The target is cysteine dioxygenase from a Pseudomonadota bacterium.

Target sequence: MAPTSKPQLNEAMPSPAPIDLSKRAHELLAGFSAQGGGNPARFAILVKEDAAFISAALSAAPPAPGDGEPYSRHIIFAGPEGEAMIAHWPAGSLSWPHDHGEAWGTVIVLEGHVIEQGFRLKSDLEEAGSEHAYQTGDAIQVRPGGIHSMRAIPRSITLHLYSPPIREMKVYDQPTRIIYTVADNCGAWIPANRELIKGRETFDHHPLHHEIS

Starting minibinder: MSSGISPADRELLEELRELLEDLRDSGLSKAKKRNVAYQLYVELKRQLKGDGWKEAKRLIRDFKLEVDQSDDSSGPRNDSWLRRYERIMTRRR

Structure prediction before any mutation:
């Protein structure tokens, strides 16, 4: 009568359901949001410990981006607690310098490797420190107001989780010295659809074209 | 001397001028031209210093402004720009 083993012998039962990426990302972000987002390094560890989620995220990578976009995105969750997405970067692709508004977050390299360059806005947008390399399994931390760009060396897949959701993201156009505020759910580049540009200003924050005359 | 540009850097700048002309005639979309221009900006900042970098910035800025003001109409696709682009992007200092 003693239960000598686990009921694994019911082999006729397991047709495992696919991981619900949206639901799992929501659960992870709810925990992060409840802490106020202030420890993204610890959050990255918790996310990486969920091997089923990591494997499912990699398998759900989007196809390569369209012409002129640094990466494609598969948005897996967006809600009050935050947002999560999977990005596919062609080899050599480079995001524009951008911030994440007031969001904390982590970017986990699921495949390939990427280079991050931080920036600081003074009279110009200047590199802040050295580039940092991140290999498969590494995590990049995102802080409110931090400005960075990422470059994929080989083709790379990244998982992004942010809390709160990104609002008022700024994209920095270094050649023309214009800051663009882009609509919610935009990527780190200047959108082709002008309706997605919510504001434009110079690097010294003088508004352009949308100022009341 | 405002043109303290080494012979090697002058050659790179001439390669850049030729590439920008190739891009103007490429038939590429505005989005693609913007992305290529930004990648050139990042790479040439690594390769050039001083007056050479100042000139490269000016060339790229002027091209970017021209693209931003253009209609998103394209002619026949022409990939002649790719070989020169790859040469610039992989050049060692």
């Amino acid at each position: 009568m003693a239960p000598t083993s686990k009921p694994q012998l019911n082999e006729a039962m397991p047709s495992p359901a696919p991981i619900d990426l949206s639901k799992r990302a929501h659960e992870l972000l709810a925990g992060f949001s409840a802490q106020g987002g202030g420890n993204p390094a610890r959050f990255a560890i918790l996310v990486k410990e969920d091997a089923a989620f990591i494997s499912a995220a990699l398998s759900a990578a989007p196809p390569a981006p369209g012409d002129g976009e640094p990466y494609s995105r598969h948005i897996i969750f967006a809600g009050p607690e935050g947002e999560a997405m999977i990005a596919h970067w062609p080899a050599g692709s480079l995001s524009w310098p951008h911030d994440h508004g007031e969001a904390w977050g982590t970017v986990i390299v699921l495949e390939g490797h990427v280079i991050e360059q931080g920036f600081r806005l003074k009279s110009d947008l200047e590199e802040a420190g050295s580039e940092h390399a991140y290999q498969t399994g590494d995590a990049i931390q995102v802080r409110p107001g931090g400005i960075h760009s990422m470059r994929a060396i080989p083709r790379s897949i990244t998982l992004h989780l942010y809390s709160p959701p990104i609002r008022e993201m700024k994209v920095y156009d270094q050649p023309t010295r214009i800051i663009y505020t882009v609509a919610d759910n935009c990527g780190a580049w200047i959108p082709a659809n002008r309706e997605l540009i919510k504001g434009r200003e110079t690097f010294d924050h003088h508004p352009l074209h949308h100022e009341i005359s | 001397m405002s043109s303290g540009i080494s012979p090697a850097d002058r050659e790179l700048l001439e390669e850049l001028r030729e590439l920008l002309e190739d891009l103007r005639d490429s038939g590429l979309s505005k989005a693609k031209k913007r992305n290529v221009a930004y990648q050139l900006y990042v790479e040439l900042k690594r390769q050039l210093k001083g007056d050479g970098w100042k000139e490269a910035k000016r060339l790229i800025r002027d091209f970017k402004l021209e693209v931003d003001q253009s209609d998103d109409s394209s002619g026949p696709r022409n990939d002649s720009w790719l070989r020169r682009y790859e040469r610039i992007m992989t050049r060692r200092r």

Every structure and outcome here is a computed prediction, and no binding has been measured.

Q: Round 1 makes the swap R34K in the binder's second helix. What happens when one positive side chain replaces another?

A: It ranks far worse than the parent sequence, the best design so far. Arg34 grazes the target's Trp96, Pro191 and Ala192, while lysine only brushes Trp96. Elsewhere, the binder's Asn35 leaves target Gly68, its Asp68 moves away from target Asp173, and its Ser29 gains a backbone hydrogen bond to target Asp67. Arginine's broad, flat tip may help seat the helix, though such light contacts hardly explain so large a drop.

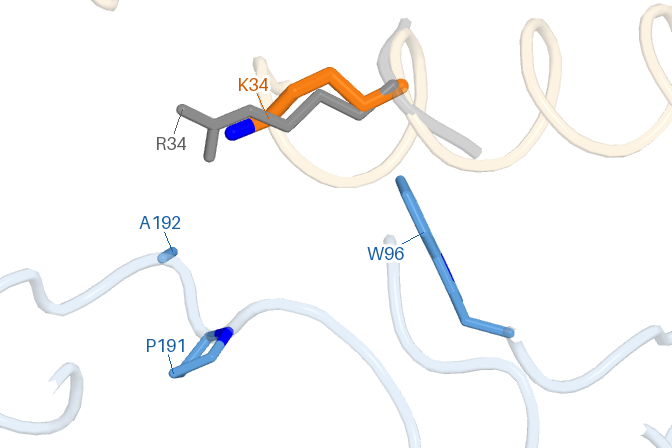
R34K near target Trp96, Pro191 and Ala192, with the old side chain gray, the new one orange and target residues blue. Throughout, dashed lines are the polar contacts of just the one model drawn; a bond that most other predictions lack is treated as absent in the text.

Q: What does D68H, in the binder's third helix, do in round 2?

A: It underperforms badly in silico. The binder's Asp68 lies near the target's Asp173, so removing its negative charge might seem helpful. Yet the histidine variant has no reliable predicted placement on the target, and the contacts cannot tell us why.

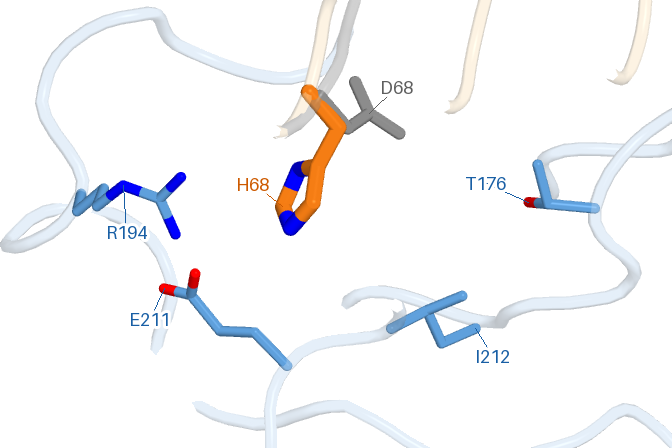
D68H with target Thr176, Arg194, Glu211 and Ile212.

Q: Round 3 puts an aromatic ring on helix 2 with K32F. How does it fare?

A: Much worse than the parent sequence. The binder's Lys32 rests against Asp67 in a target loop, and with phenylalanine the model finds no convincing way to dock. A flexible, positive side chain plausibly suits this acidic spot better than a rigid, oily ring.

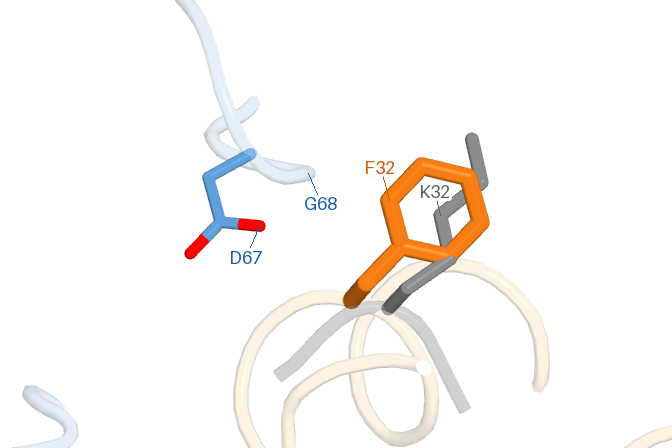
K32F beside target Asp67 and Gly68.

Q: Does K49S, in a binder loop, matter in round 4?

A: The ranking is about the same. Neither lysine nor serine makes lasting contact with the target, which probably explains the indifference. Lys49 stays.

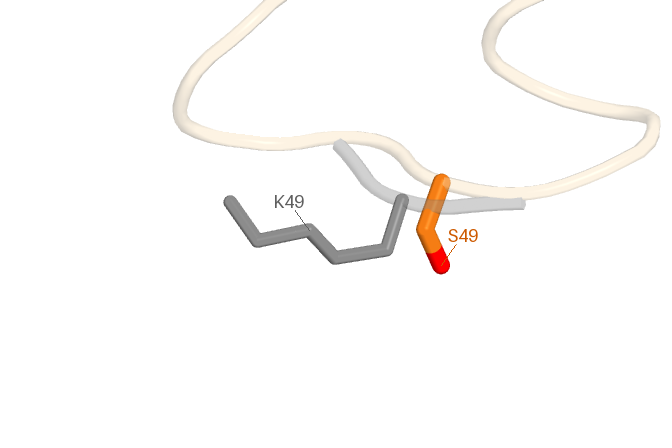
K49S, with no target residue close enough to draw.

Q: In round 5, Y41R trades a ring for a charge on helix 2. What follows?

A: The variant ranks far worse. The binder's Tyr41 lies against Gln174 and Pro175 on a target helix, whereas the arginine version cannot be placed with confidence. Aromatic rings stack well on proline, and a charged chain is probably a poor substitute.

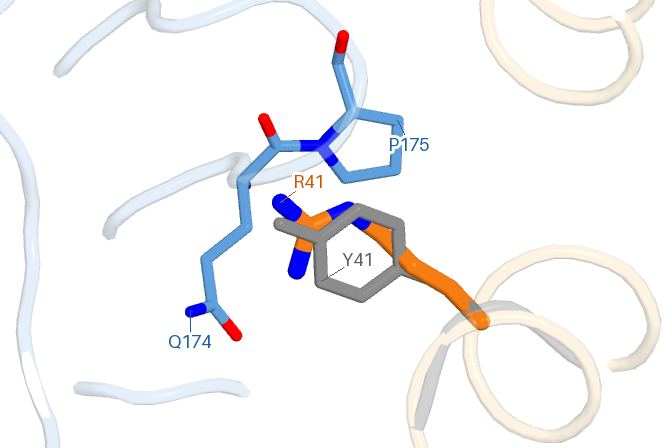
Y41R, laid onto the earlier design's pose, with target Gln174 and Pro175.

Q: Round 6 tries D68E, keeping the charge and adding a carbon. Where does it rank?

A: It ranks worse. The binder's Asp68 sits near the like-charged target Asp173, while Glu68 instead makes a backbone hydrogen bond to Ser213 at the target's C-terminus. That bond brings no net benefit, and the cause of the decline is unclear.

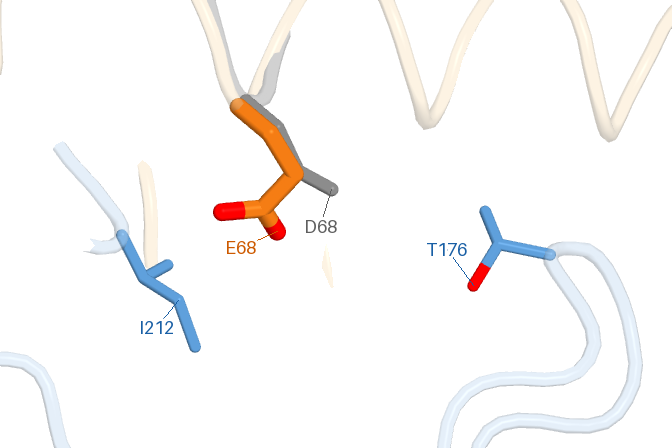
D68E with target Thr176 and Ile212.

Q: What comes of L65K, on helix 3, in round 7?

A: It holds level with the parent sequence. Leucine and lysine both lean on the target's Thr176, so lysine's hydrocarbon stem can apparently do leucine's job. The swap is not kept.

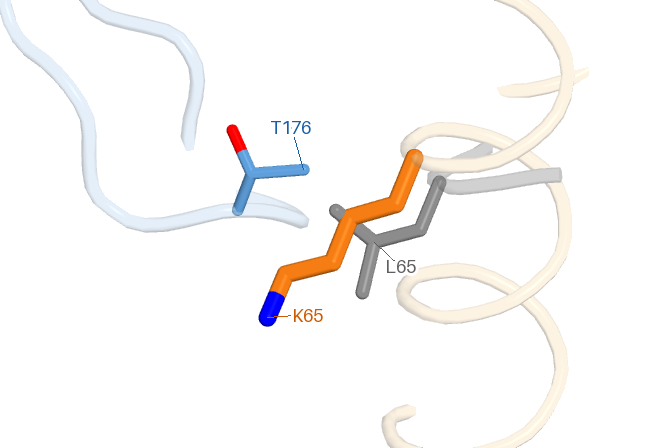
L65K against target Thr176.

Q: Round 8 removes a charge from helix 3 with K64M. What is the result?

A: It outperforms the parent sequence in silico and takes its place. The binder's Lys64 packs against target Trp96 and Thr176 and forms a salt bridge with Asp173. Methionine gives up that bridge and settles against Trp96 and Pro175, nonpolar rings that likely suit its flexible, uncharged chain.

The neighbors shift too. The binder's Tyr38 now packs against target Gln174, and its Asp68 trades the unfavorable closeness to Asp173 for a salt bridge with target Arg200, although its Asn35 loses touch with target Gly68. The gain may come from this whole rearrangement.

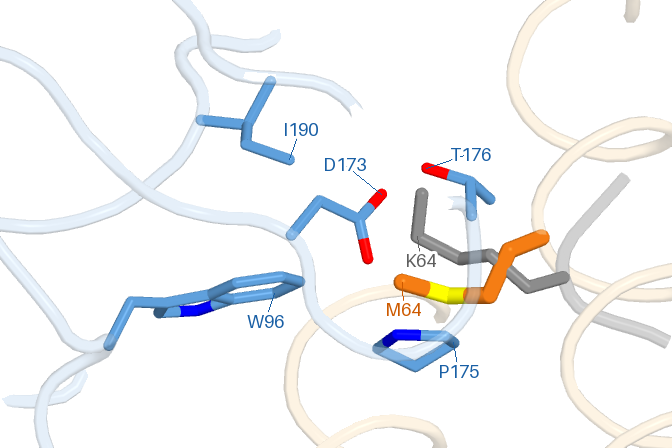
K64M among target Trp96, Asp173, Pro175, Thr176 and Ile190.

Q: With Met64 in place, how does Q69E on helix 3 do in round 9?

A: Little changes in the ranking. Neither glutamine nor glutamate at binder position 69 engages the target steadily, so the new charge seems to have no partner. Gln69 remains.

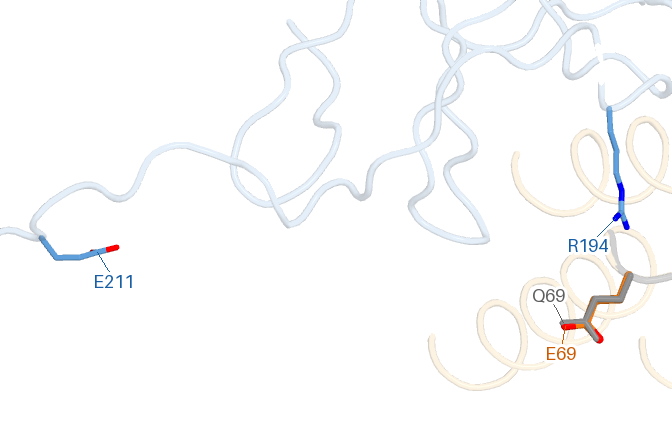
Q69E with target Arg194 and Glu211.

Q: Round 10 enlarges a small side chain on helix 2 with A31V. What do two extra methyl groups do?

A: The design ranks better, and Val31 joins Met64 in the parent sequence. Alanine reaches only the target's Gly68, but valine also meets Glu69, Trp189 and Ala192. It appears to fill the space between two target loops with a compact hydrophobic group.

Other contacts form alongside it: binder Asn35 packs against target Pro70, binder Gln39 hydrogen-bonds to the backbone of target Gly92, and binder Asp68 makes a backbone hydrogen bond with target Arg194. Better seating at one spot may draw both helices into place.

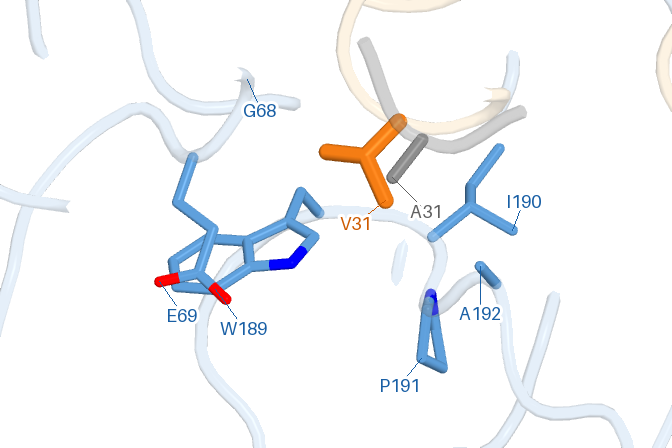
A31V among target Gly68, Glu69, Trp189, Ile190, Pro191 and Ala192.

Q: Round 11 repeats Q69E on this new parent sequence. How does it compare?

A: Again it is essentially a tie. Binder position 69 now skims the target's Arg194 with either side chain. Glutamate could in principle pair with arginine, but no salt bridge appears, and the swap is set aside.

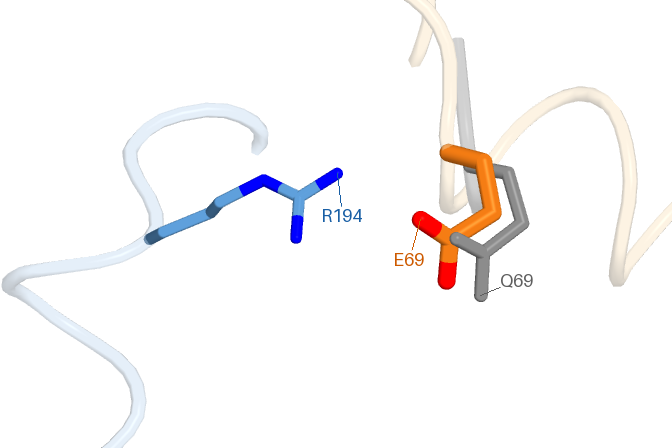
Q69E near target Arg194.

Q: In round 12, M64Y brings an aromatic ring to helix 3. How does that go?

A: It underperforms by a wide margin in silico. The binder's Met64 by now contacts target Trp96, Pro175 and Thr176, and tyrosine keeps them all while adding Asp173. On helix 2, however, Asn35 loses its hydrogen bond to the backbone of target Gly68 and its packing on Pro70, while Lys30 moves away from the like-charged target Arg194.

The stiff ring may pry the binder out of position where methionine can bend to fit. More contact at one residue need not mean a better interface.

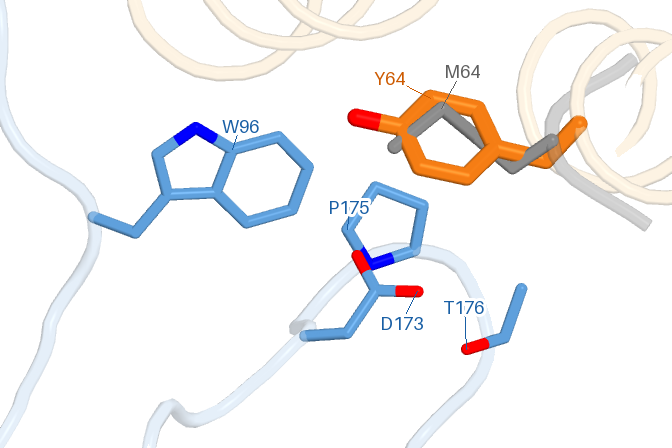
M64Y among target Trp96, Asp173, Pro175 and Thr176.

Q: Round 13 returns to D68H, now alongside Val31 and Met64. What happens?

A: This time it ranks about even with the parent sequence. Histidine keeps the backbone hydrogen bond to target Arg194 but loses the salt bridge to Arg200, so that bridge seems dispensable. The same swap was very costly in round 2, which suggests that the improved packing elsewhere makes this position more forgiving. Asp68 is retained.

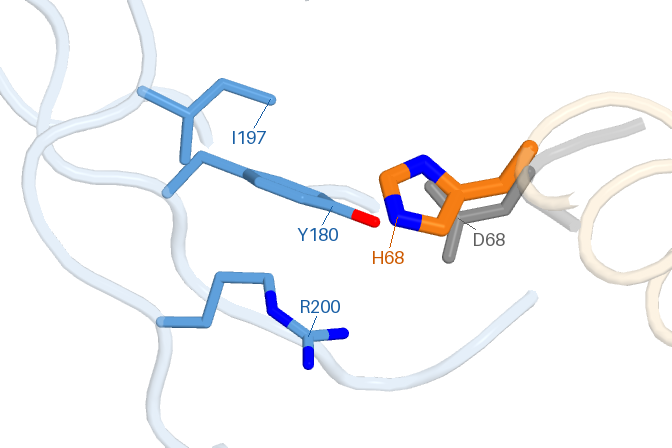
D68H with target Tyr180, Ile197 and Arg200.

Q: What about T90S, in the binder's fourth helix, in round 14?

A: The ranking scarcely moves. Neither threonine nor serine holds a contact with the target, so the missing methyl group presumably costs nothing at the interface. Thr90 stays.

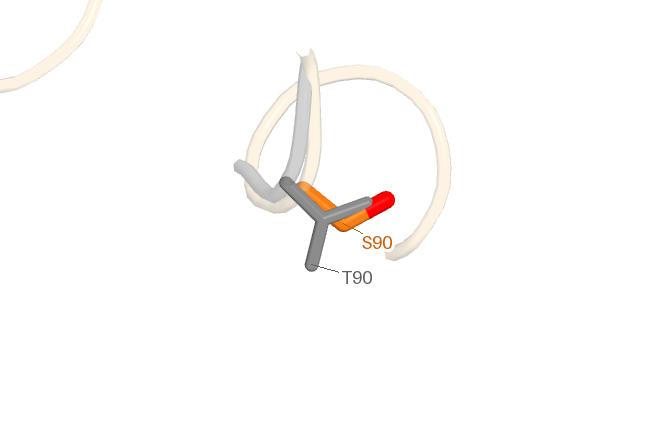
T90S, with no target residue near enough to show.

Q: Round 15 tries Y41M on helix 2. How does methionine compare with tyrosine?

A: It ranks worse and is dropped. Met41 still touches the target's Gln174 and Pro175, but the binder's neighboring Tyr38 no longer packs against Gln174. Together with the arginine result, this suggests that the flat ring both covers the patch and supports its neighbor in a way these flexible chains do not.

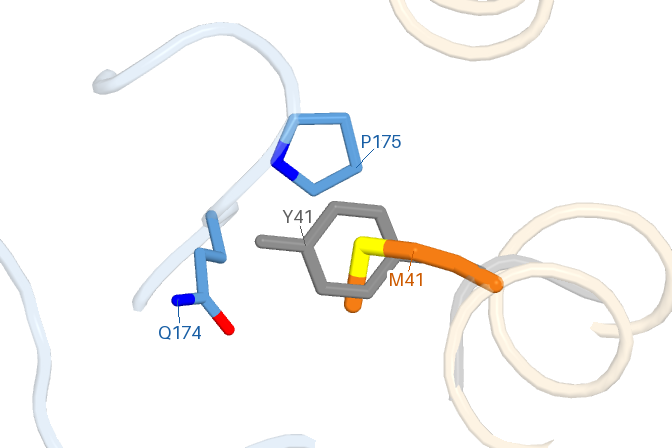
Y41M against target Gln174 and Pro175.

Q: Round 16 reverses a charge in a binder loop with D72K. What is the effect?

A: It neither outperforms nor underperforms to any real degree. The binder's Asp72 only grazes target Ala192, and lysine has no persistent partner, so charge seems to matter little here. The swap is not carried forward.

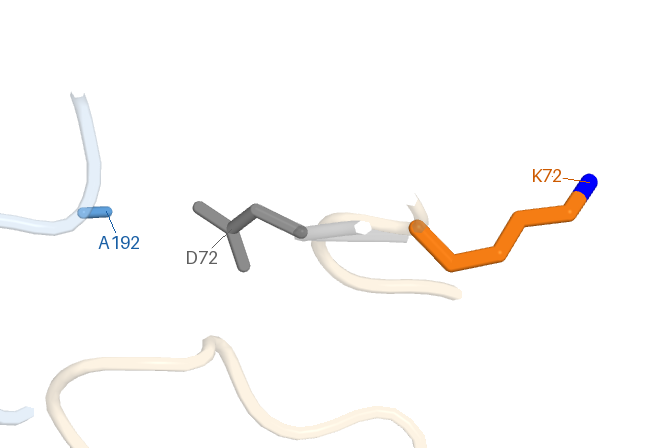
D72K near target Ala192.

The best design overall carries K64M and A31V. It ranks far better than the start, and its interface is predicted with confidence.

Final sequence: MSSGISPADRELLEELRELLEDLRDSGLSKVKKRNVAYQLYVELKRQLKGDGWKEAKRLIRDFMLEVDQSDDSSGPRNDSWLRRYERIMTRRR

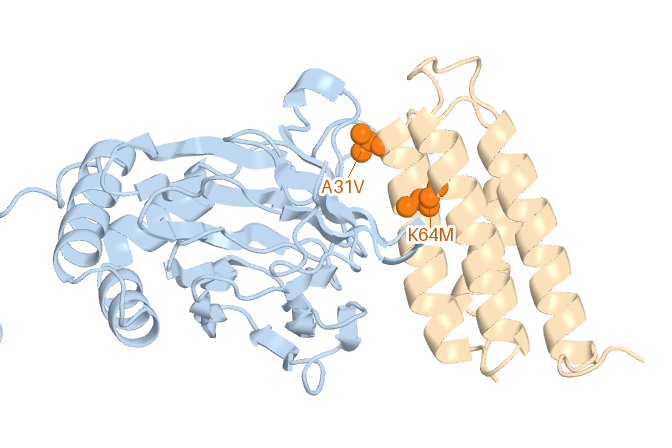
The final complex, with the target pale blue, the binder pale orange and the side chains that differ from the start as orange spheres.

So what does this target want? The predictions favor a binder whose second and third helices cover the target's Leu94, Trp96, Pro97 and Gln174 to Thr176. On the binder, that means a flexible, nonpolar methionine at 64 against Trp96 and Pro175, an aromatic tyrosine at 41 over Gln174 and Pro175, and a compact valine at 31 between the loops bearing Gly68 and Trp189. Binder Tyr38 spans the central patch, while Asn35 and Gln39 hydrogen-bond to the target's backbone, though none of these was varied.

The predictions also favor keeping the binder's Arg34 beside target Trp96 and its Lys32 by the acidic loop. They argue against a bulky ring at 32 or 64, lysine at 34 or 64, and arginine or methionine at 41. Aspartate is the safest choice tried at 68, where tolerance depends on the rest of the design, while binder positions 49, 65, 69, 72 and 90 accept the swaps tested with little predicted effect.